# Nanobody substitutions against a DUF3876 domain-containing protein from Muribaculaceae

Target sequence: MNQISKRVSPPRTYRKPEDLKKINYNREAEFVFKDGSTVYGYCDGKVSGELFYIEDTVHCGTYLIRQLERWRYL

Starting nanobody binder, numbered sequentially along the chain: QVQLVESGGGLVQAGGSLRLSCAASGRTDSLSAMGWFRQAPGKERESVAAILLRRGATHYADSVKGRFTISRDNSKNTVYLQMNSLKPEDTAVYYCAARLRSPVPSRGKYDYWGQGTQVTVSS

Backbone model:
């Protein structure tokens, strides 16, 4: 029988910052930063001048990609 | 630099419907989100519904899910709140709010607010 791939659906597996460009904007995600902080929201994966944008309908912010430790879909 | 004007509030019987509109003018190309908030007397203002203008993702308070729908026109300058199956507890002043899109770090607060429109739901 076929083995389940390492990327299981629903994908709760943490992903590397380099994979951010593949994020689906329509799915809420968790972003964990190197300082231990966590941000939740939607991201389109575009990086401009080392900055990327996370937003939800309540909050938004711009973050440095080099400060991102890992991320995952919720 | 952005002005928001609400309309469509009023008095309605329980079970009825209302449609609120919010027209944004000024430098609206800088907006990332628009939404509806409400405040009943003696209560804190609460988020009702919001929409991300670029991607169309929406969010609703649990108390209104399935009854209220936020939408926007093609220009993204006007958002609507369709309120169905209204209950007396929906009685409040409803505020339209808008948030700036920023290419630099920002606090992510809603930056512009309308003056509010009264919605009263009688039993």
């Amino acid at each position: 029988m076929n083995q389940i791939s390492k990327r299981v659906s629903p994908p709760r597996t943490y992903r590397k910052p380099e994979d951010l460009k593949k994020i689906n904007y329509n799915r809420e995600a968790e972003f964990v930063f190197k300082d231990g902080s966590t941000v939740y929201g939607y991201c389109d994966g575009k990086v401009s001048g080392e900055l990327f944008y996370i937003e939800d309908t309540v909050h938004c912010g711009t973050y440095l990609i080099r400060q991102l430790e890992r991320w995952r879909y919720l | 630099q952005v002005q928001l004007v609400e309309s469509g509030g009023g008095l309605v019987q329980a079970g009825g419907s209302l449609r609120l509109s919010c027209a944004a003018s000024g430098r609206t190309d800088s907006l990332s989100a628009m939404g509806w908030f409400r405040q009943a007397p003696g209560k804190e203002r609460e988020s009702v519904a919001a929409i991300l203008l670029r991607r169309g993702a929406t969010h609703y308070a649990d108390s209104v899910k399935g009854r209220f729908t936020i939408s926007r026109d093609n220009s993204k300058n006007t958002v609507y709140l369709q309120m169905n199956s209204l209950k007396p507890e929906d009685t409040a002043v409803y505020y339209c709010a808008a948030r700036l899109r920023s290419p630099v770090p920002s606090r992510g607060k809603y930056d512009y607010w309308g003056q509010g429109t009264q919605v009263t739901v009688s039993s």

All structures and binding effects described here are predicted, not measured.

## 1. S102I

What happens to binding when S102I is introduced into the binder's CDR3? Predicted binding decreases. S102 only grazes the target's Y53 and T62, yet with isoleucine there the binder cannot be placed reliably. Such faint contacts do not explain the loss. The starting design remains the parent sequence, the best so far.

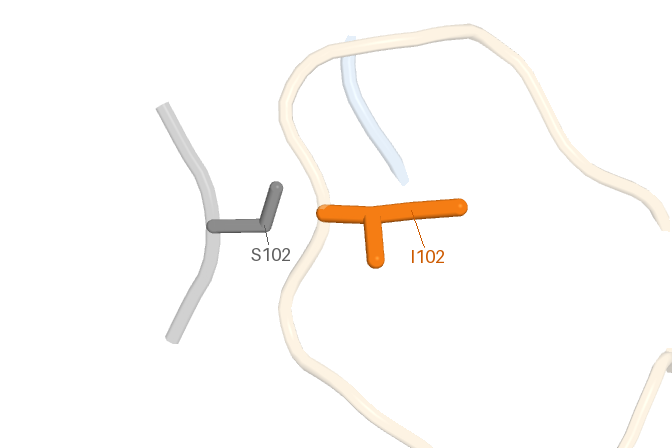
S102I, with the old side chain gray and the new one orange; target residues, blue in close-ups, are too distant to appear here. These views use one predicted model apiece and draw its polar contacts as dashes; a bond that most other predictions lack is treated as absent in the text.

## 2. R107V

Is the R107V variant at least as good as the parent sequence? Yes, and it is predicted to surpass it. In CDR3, R107 merely brushes the target's C60, whereas V107 rests against the target's H59. A compact nonpolar group may suit this loop better than a long, charged one. R107V is carried forward.

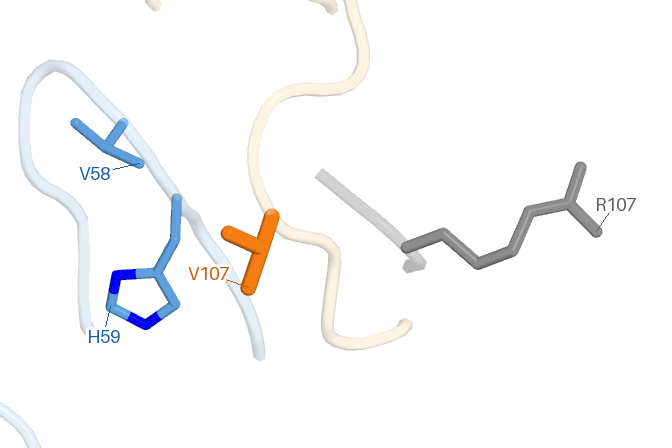
R107V beside target V58 and H59, with the old binder superimposed on the new pose.

## 3. R55I

Does R55I leave binding unchanged? No, modelled binding goes up. In CDR2, R55 lies against the target's Y25 and Y42, while I55 contacts Y42. The gain may come from giving this aromatic patch a hydrophobic partner with no charge to accommodate. R55I joins the parent sequence.

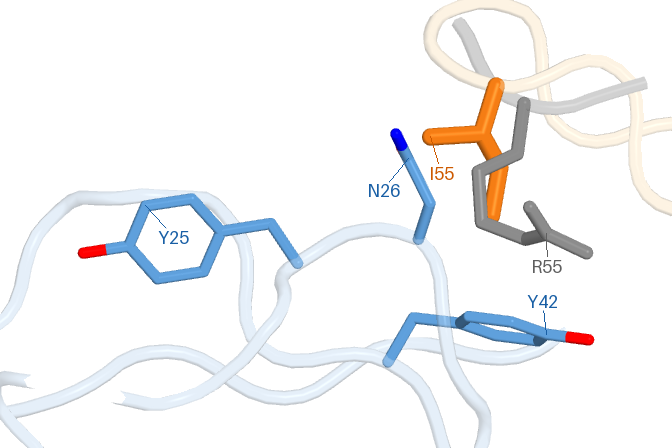
R55I with target Y25, N26 and Y42.

## 4. L52F

Is the L52F variant a tighter or a looser binder than the parent sequence? Far looser, by prediction. L52 in CDR2 nestles among the target's Y42, E55, D56 and T57. Phenylalanine is also hydrophobic, but leaves the complex without a dependable pose, perhaps because its rigid ring does not fit the space. L52 stays.

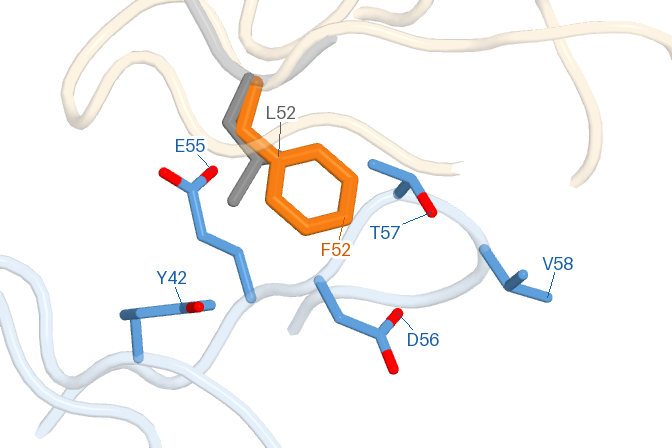
L52F superimposed on the earlier pose, with target Y42, E55, D56, T57 and V58.

## 5. S102Y and V104I

Do S102Y and V104I together enhance binding? Yes, the pair is predicted to enhance it. Both original CDR3 residues only skim the target's strand at C60 to T62, with S102 also near target Y53. Y102 now packs against Y53 and hydrogen-bonds to the target's D44, while I104 makes no lasting contact. Between them, the binder's P103 settles onto target Y53, C60 and G61.

Tyrosine offers a ring and a hydroxyl, which isoleucine at 102 lacks, but V104I could also help by shaping the loop. Neither can take sole credit, and both are kept.

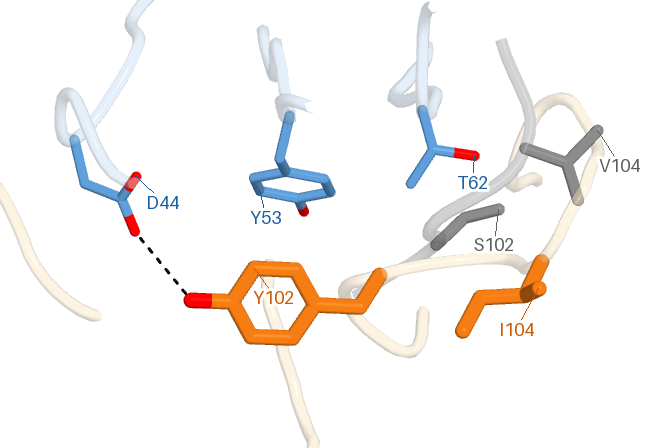
S102Y and V104I with target D44, Y53 and T62, the old binder overlaid on the new pose.

## 6. I55R

Is the I55R variant going to bind worse? Yes, it is expected to bind far worse. I55 now contacts the target's Y25 and Y42. Arginine keeps both and adds a hydrogen bond to the backbone of target N26. Elsewhere, binder R54 moves away from target K46 and forms a salt bridge with target E55, while binder A50 loses its packing on target T57.

These mostly attractive changes do not explain so large a drop, but both directions of the swap favor isoleucine. I55 stays.

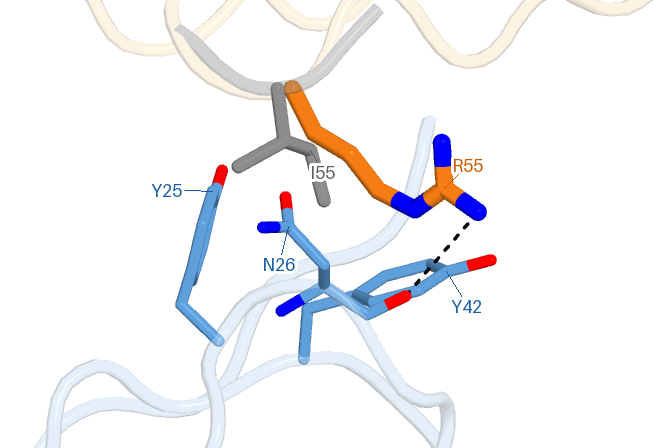
I55R with target Y25, N26 and Y42.

## 7. K109E

What does K109E do to binding? Predicted binding stays about the same. K109 in CDR3 has only glancing contact with the target's H59, and E109 has no stable partner on the target. Tolerance of a charge reversal suggests that this side chain contributes little. The parent sequence keeps K109.

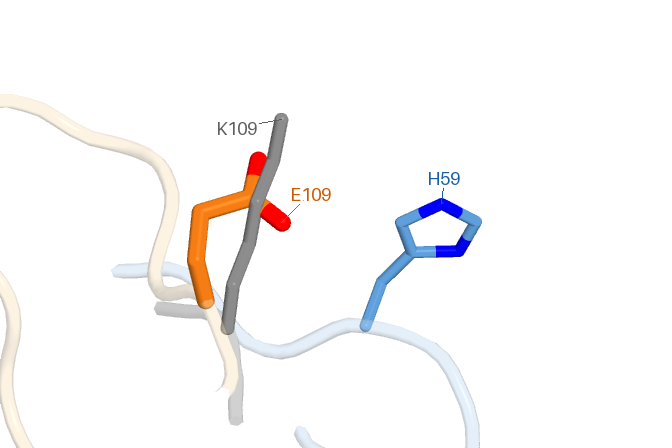
K109E near target H59.

## 8. P103S and Y110R

Does a variant with P103S and Y110R at least match the parent sequence? No, its predicted binding falls far short. In CDR3, P103 packs against target Y53, C60 and G61, and its backbone hydrogen-bonds to target T62. S103 keeps only faint contact with Y53 and C60. R110 preserves the tyrosine's hydrogen bond to the backbone of target T57, but not its packing there.

The binder also loses R101's contact with Y53 and G108's backbone pairing with C60. Removing two rings may loosen the whole loop, though the blame cannot be divided. Neither substitution is kept.

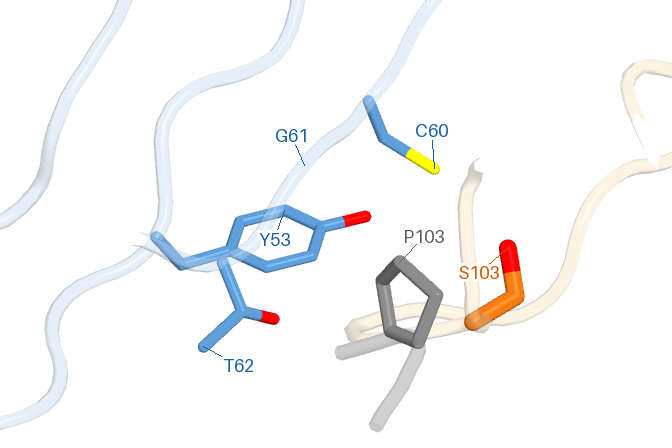
P103S with target Y53, C60, G61 and T62.

## 9. R99A

Is binding unchanged by R99A? No, computed binding goes down sharply. R99 in CDR3 hydrogen-bonds to the backbone of the target's D56, V58 and H59, and lies against its H59 and C60. Alanine's methyl group has neither that reach nor any hydrogen-bond donor, and no convincing pose emerges. R99 appears to anchor this target loop and is retained.

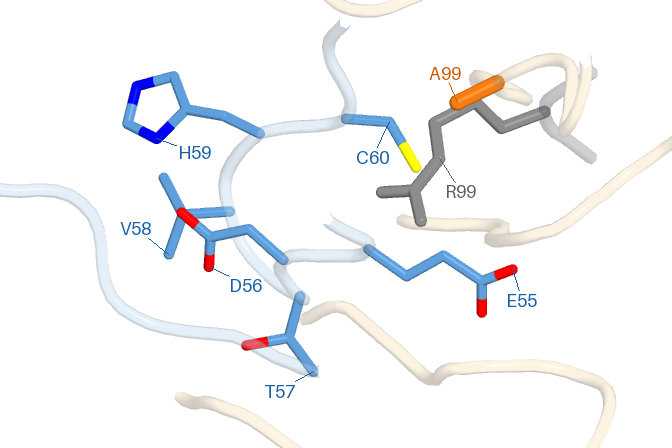
R99A with target residues E55 through C60.

## 10. A57L and R99E

Do A57L and R99E together make a tighter or a looser binder? A much looser one is predicted. A57 in CDR2 sits against the target's Y42, and R99 holds the target loop's backbone. With both replaced, the binder's placement becomes uncertain. Glutamate cannot donate arginine's hydrogen bonds and may be repelled by target E55 and D56. That could account for the loss, so the effect of A57L is unknown. Both are discarded.

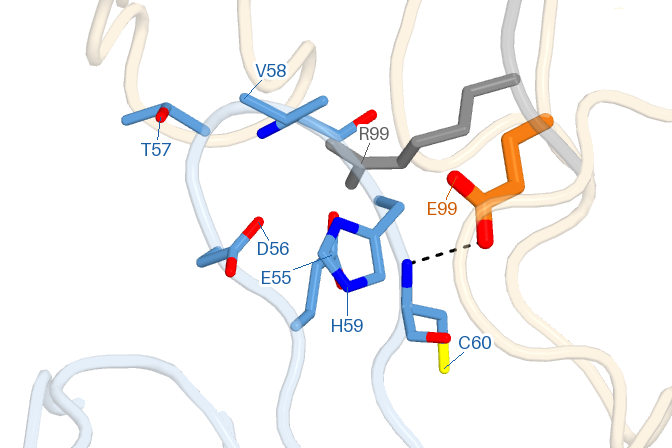
R99E with target residues E55 through C60.

## 11. L52S

Does L52S enhance binding? No, it greatly reduces predicted binding. Leucine's packing against target Y42, E55, D56 and T57 gives way to a complex with no trustworthy pose. Small, polar serine probably leaves this space unfilled. Since phenylalanine also fares badly, the site seems to need leucine's size and shape as well as its hydrophobicity. L52 stays.

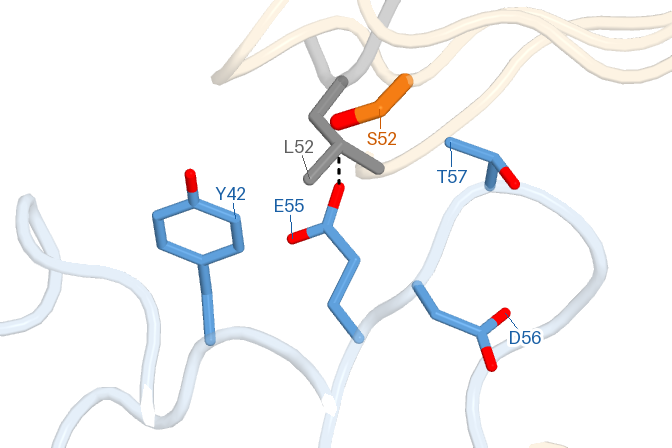
L52S with target Y42, E55, D56 and T57.

## 12. Y110Q

Will the Y110Q variant bind worse? Yes, far worse in the prediction. Y110 packs against the target's T57 and hydrogen-bonds to its backbone, whereas Q110 holds no steady contact. CDR3 also rearranges: P105 meets target G61, and S106 and G108 pair with the backbone of target C60 and V58, respectively. Binder Y102 loses target D44 and Y53.

Glutamine can form hydrogen bonds, but may lack the reach and rigidity to keep the loop in register. Y110 is retained.

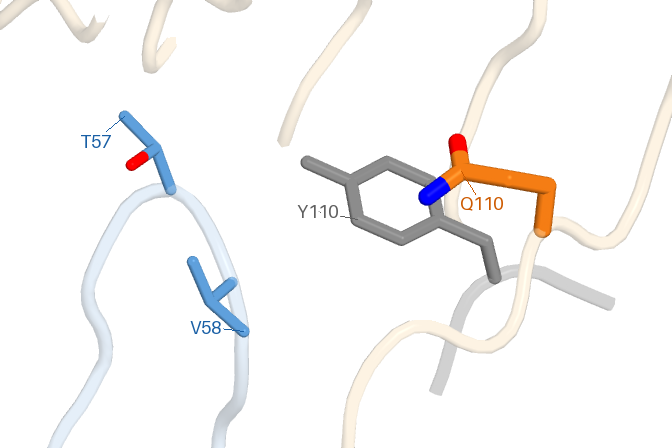
Y110Q with target T57 and V58.

## 13. R99K

What happens to binding with R99K? Predicted binding decreases steeply. Arginine's hydrogen bonds to the target backbone vanish, and K99 only brushes target T57 through C60. Binder I55 and P103 also lose their packing on target Y25 and Y53, respectively. Lysine keeps the positive charge, so what matters is probably arginine's flat guanidinium group, which can donate to several backbone oxygens at once. R99 stays.

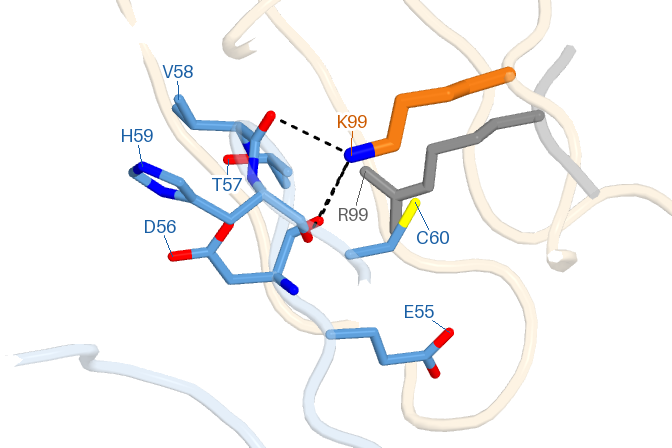
R99K with target residues E55 through C60.

## 14. Y102Q and S106A

Does a variant with Y102Q and S106A do at least as well as the parent sequence? No, it is predicted to fall short. Y102's contacts with target D44 and Y53 give way to Q102 packing on target C60, with a backbone hydrogen bond to target T62. Position 106 only skims target C60 to T62 with either side chain.

Binder R54 gains contacts with target Y25, C43 and D44, but I55 leaves Y25 and P103 leaves Y53. Lost packing around Y53 is a plausible cause, although the substitutions are not separated. Neither is kept.

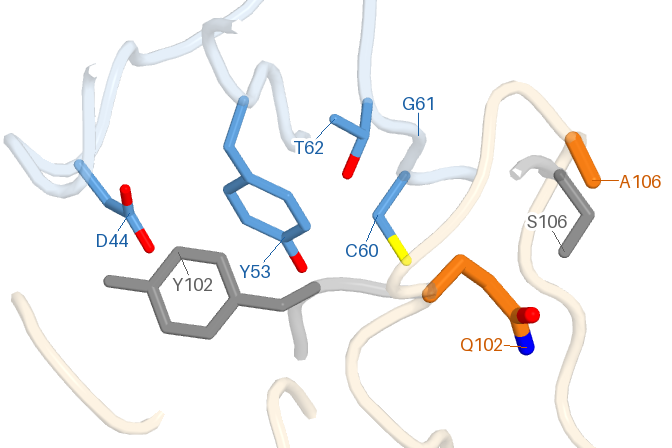
Y102Q and S106A with target D44, Y53, C60, G61 and T62.

## 15. R54N

Does R54N leave binding as it is? No, predicted binding goes up. R54 in CDR2 starts out in a salt bridge with target D44, but in the current parent sequence it rests on target Y25, close to the like charge of target K46. N54 keeps the Y25 packing and adds a hydrogen bond to it. A short, neutral amide probably helps both through that bond and by removing repulsion. R54N is carried forward.

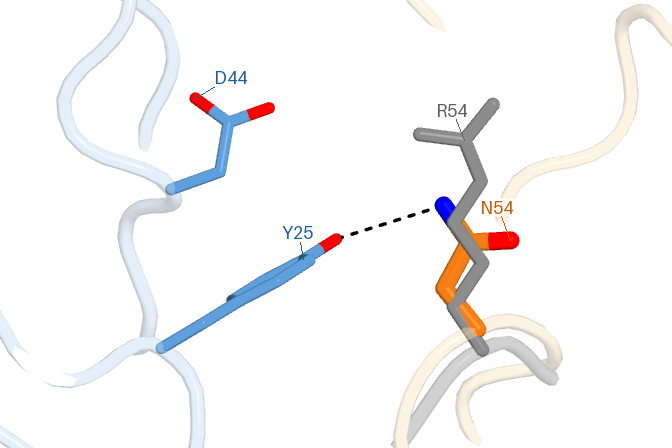
R54N with target Y25 and D44.

## 16. Y110L

Is the Y110L variant tighter or looser than the parent sequence? It is modelled as far looser. Leucine's side chain cannot replace tyrosine's hydrogen bond to the backbone of target T57, and finds no stable contact. Binder R99 gains a salt bridge with target E55, but S106 and G108 lose their backbone pairing with target T62 and C60, and P103 leaves target G61. Like glutamine, leucine seems unable to hold CDR3 in place. Y110 stays.

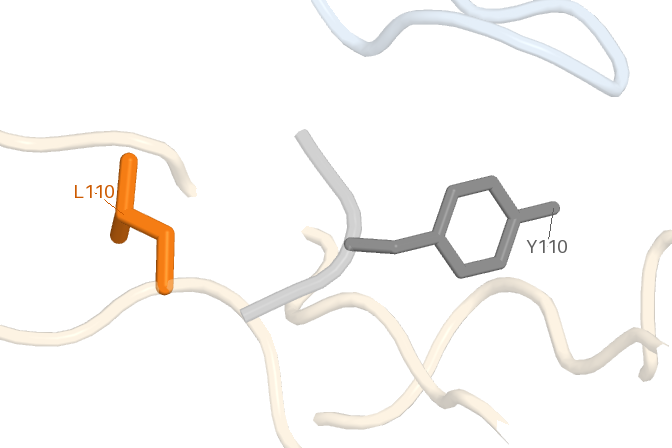
Y110L, with the old binder overlaid on the new pose and no target residue near enough to draw.

## 17. R99D and S106T

Do R99D and S106T together enhance binding? No, they are predicted to reduce it greatly. In the parent sequence, R99 hydrogen-bonds to the backbone of target D56 and H59, while S106 pairs backbone to backbone with target T62. The variant cannot be positioned with confidence. Short, acidic aspartate is the likelier cause, given the other losses at 99, but S106T is not tested alone. Both are discarded.

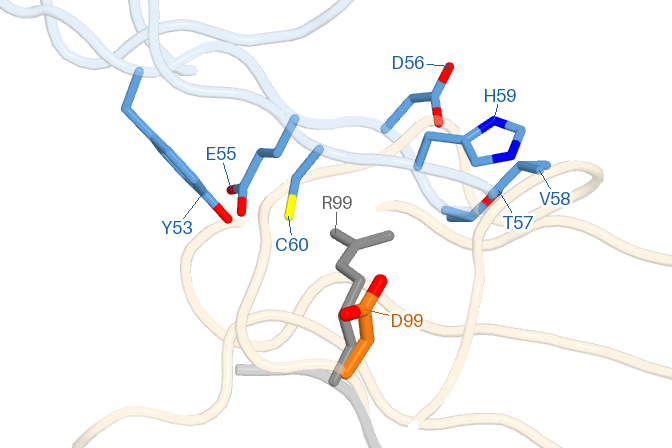
R99D superimposed on the earlier pose, with target Y53 and E55 through C60.

## The final design and what the target favors

The best design combines R54N, R55I, S102Y, V104I and R107V. Its predicted binding is far better than that of the starting design, with moderate confidence in the interface.

Final sequence: QVQLVESGGGLVQAGGSLRLSCAASGRTDSLSAMGWFRQAPGKERESVAAILLNIGATHYADSVKGRFTISRDNSKNTVYLQMNSLKPEDTAVYYCAARLRYPIPSVGKYDYWGQGTQVTVSS

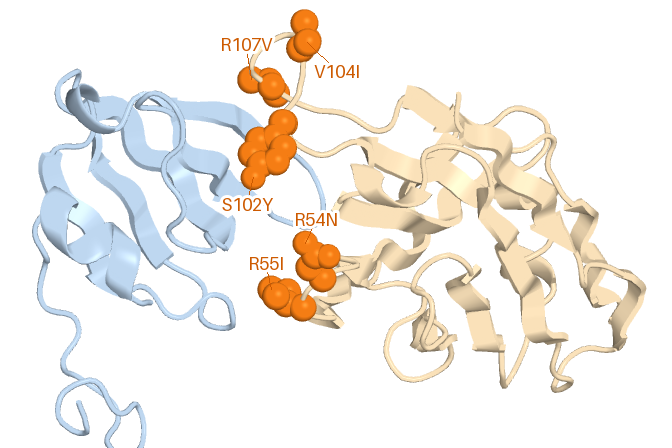
The final complex, with the target pale blue, the binder pale orange and the side chains that differ from the start as orange spheres.

The predictions favor a binder that grips the target's D56 to H59 loop with arginine at 99 and tyrosine at 110, both hydrogen-bonding to its backbone, and with leucine at 52 filling the space beside target Y42. At the target's Y25 and Y42, they favor neutral side chains: asparagine at 54 and isoleucine at 55.

On the target's strands, they favor Y102 and P103 packed against Y53, with the backbones of binder S106 and G108 paired to target T62 and C60. The evidence for Y102, P103 and I104 comes from paired substitutions. Valine is preferred to arginine at 107, while 109 tolerates either charge.

The predictions argue against arginine at 54 or 55, a much larger or smaller residue at 52, isoleucine at 102, and replacing Y110 or R99, even when lysine preserves the charge at 99.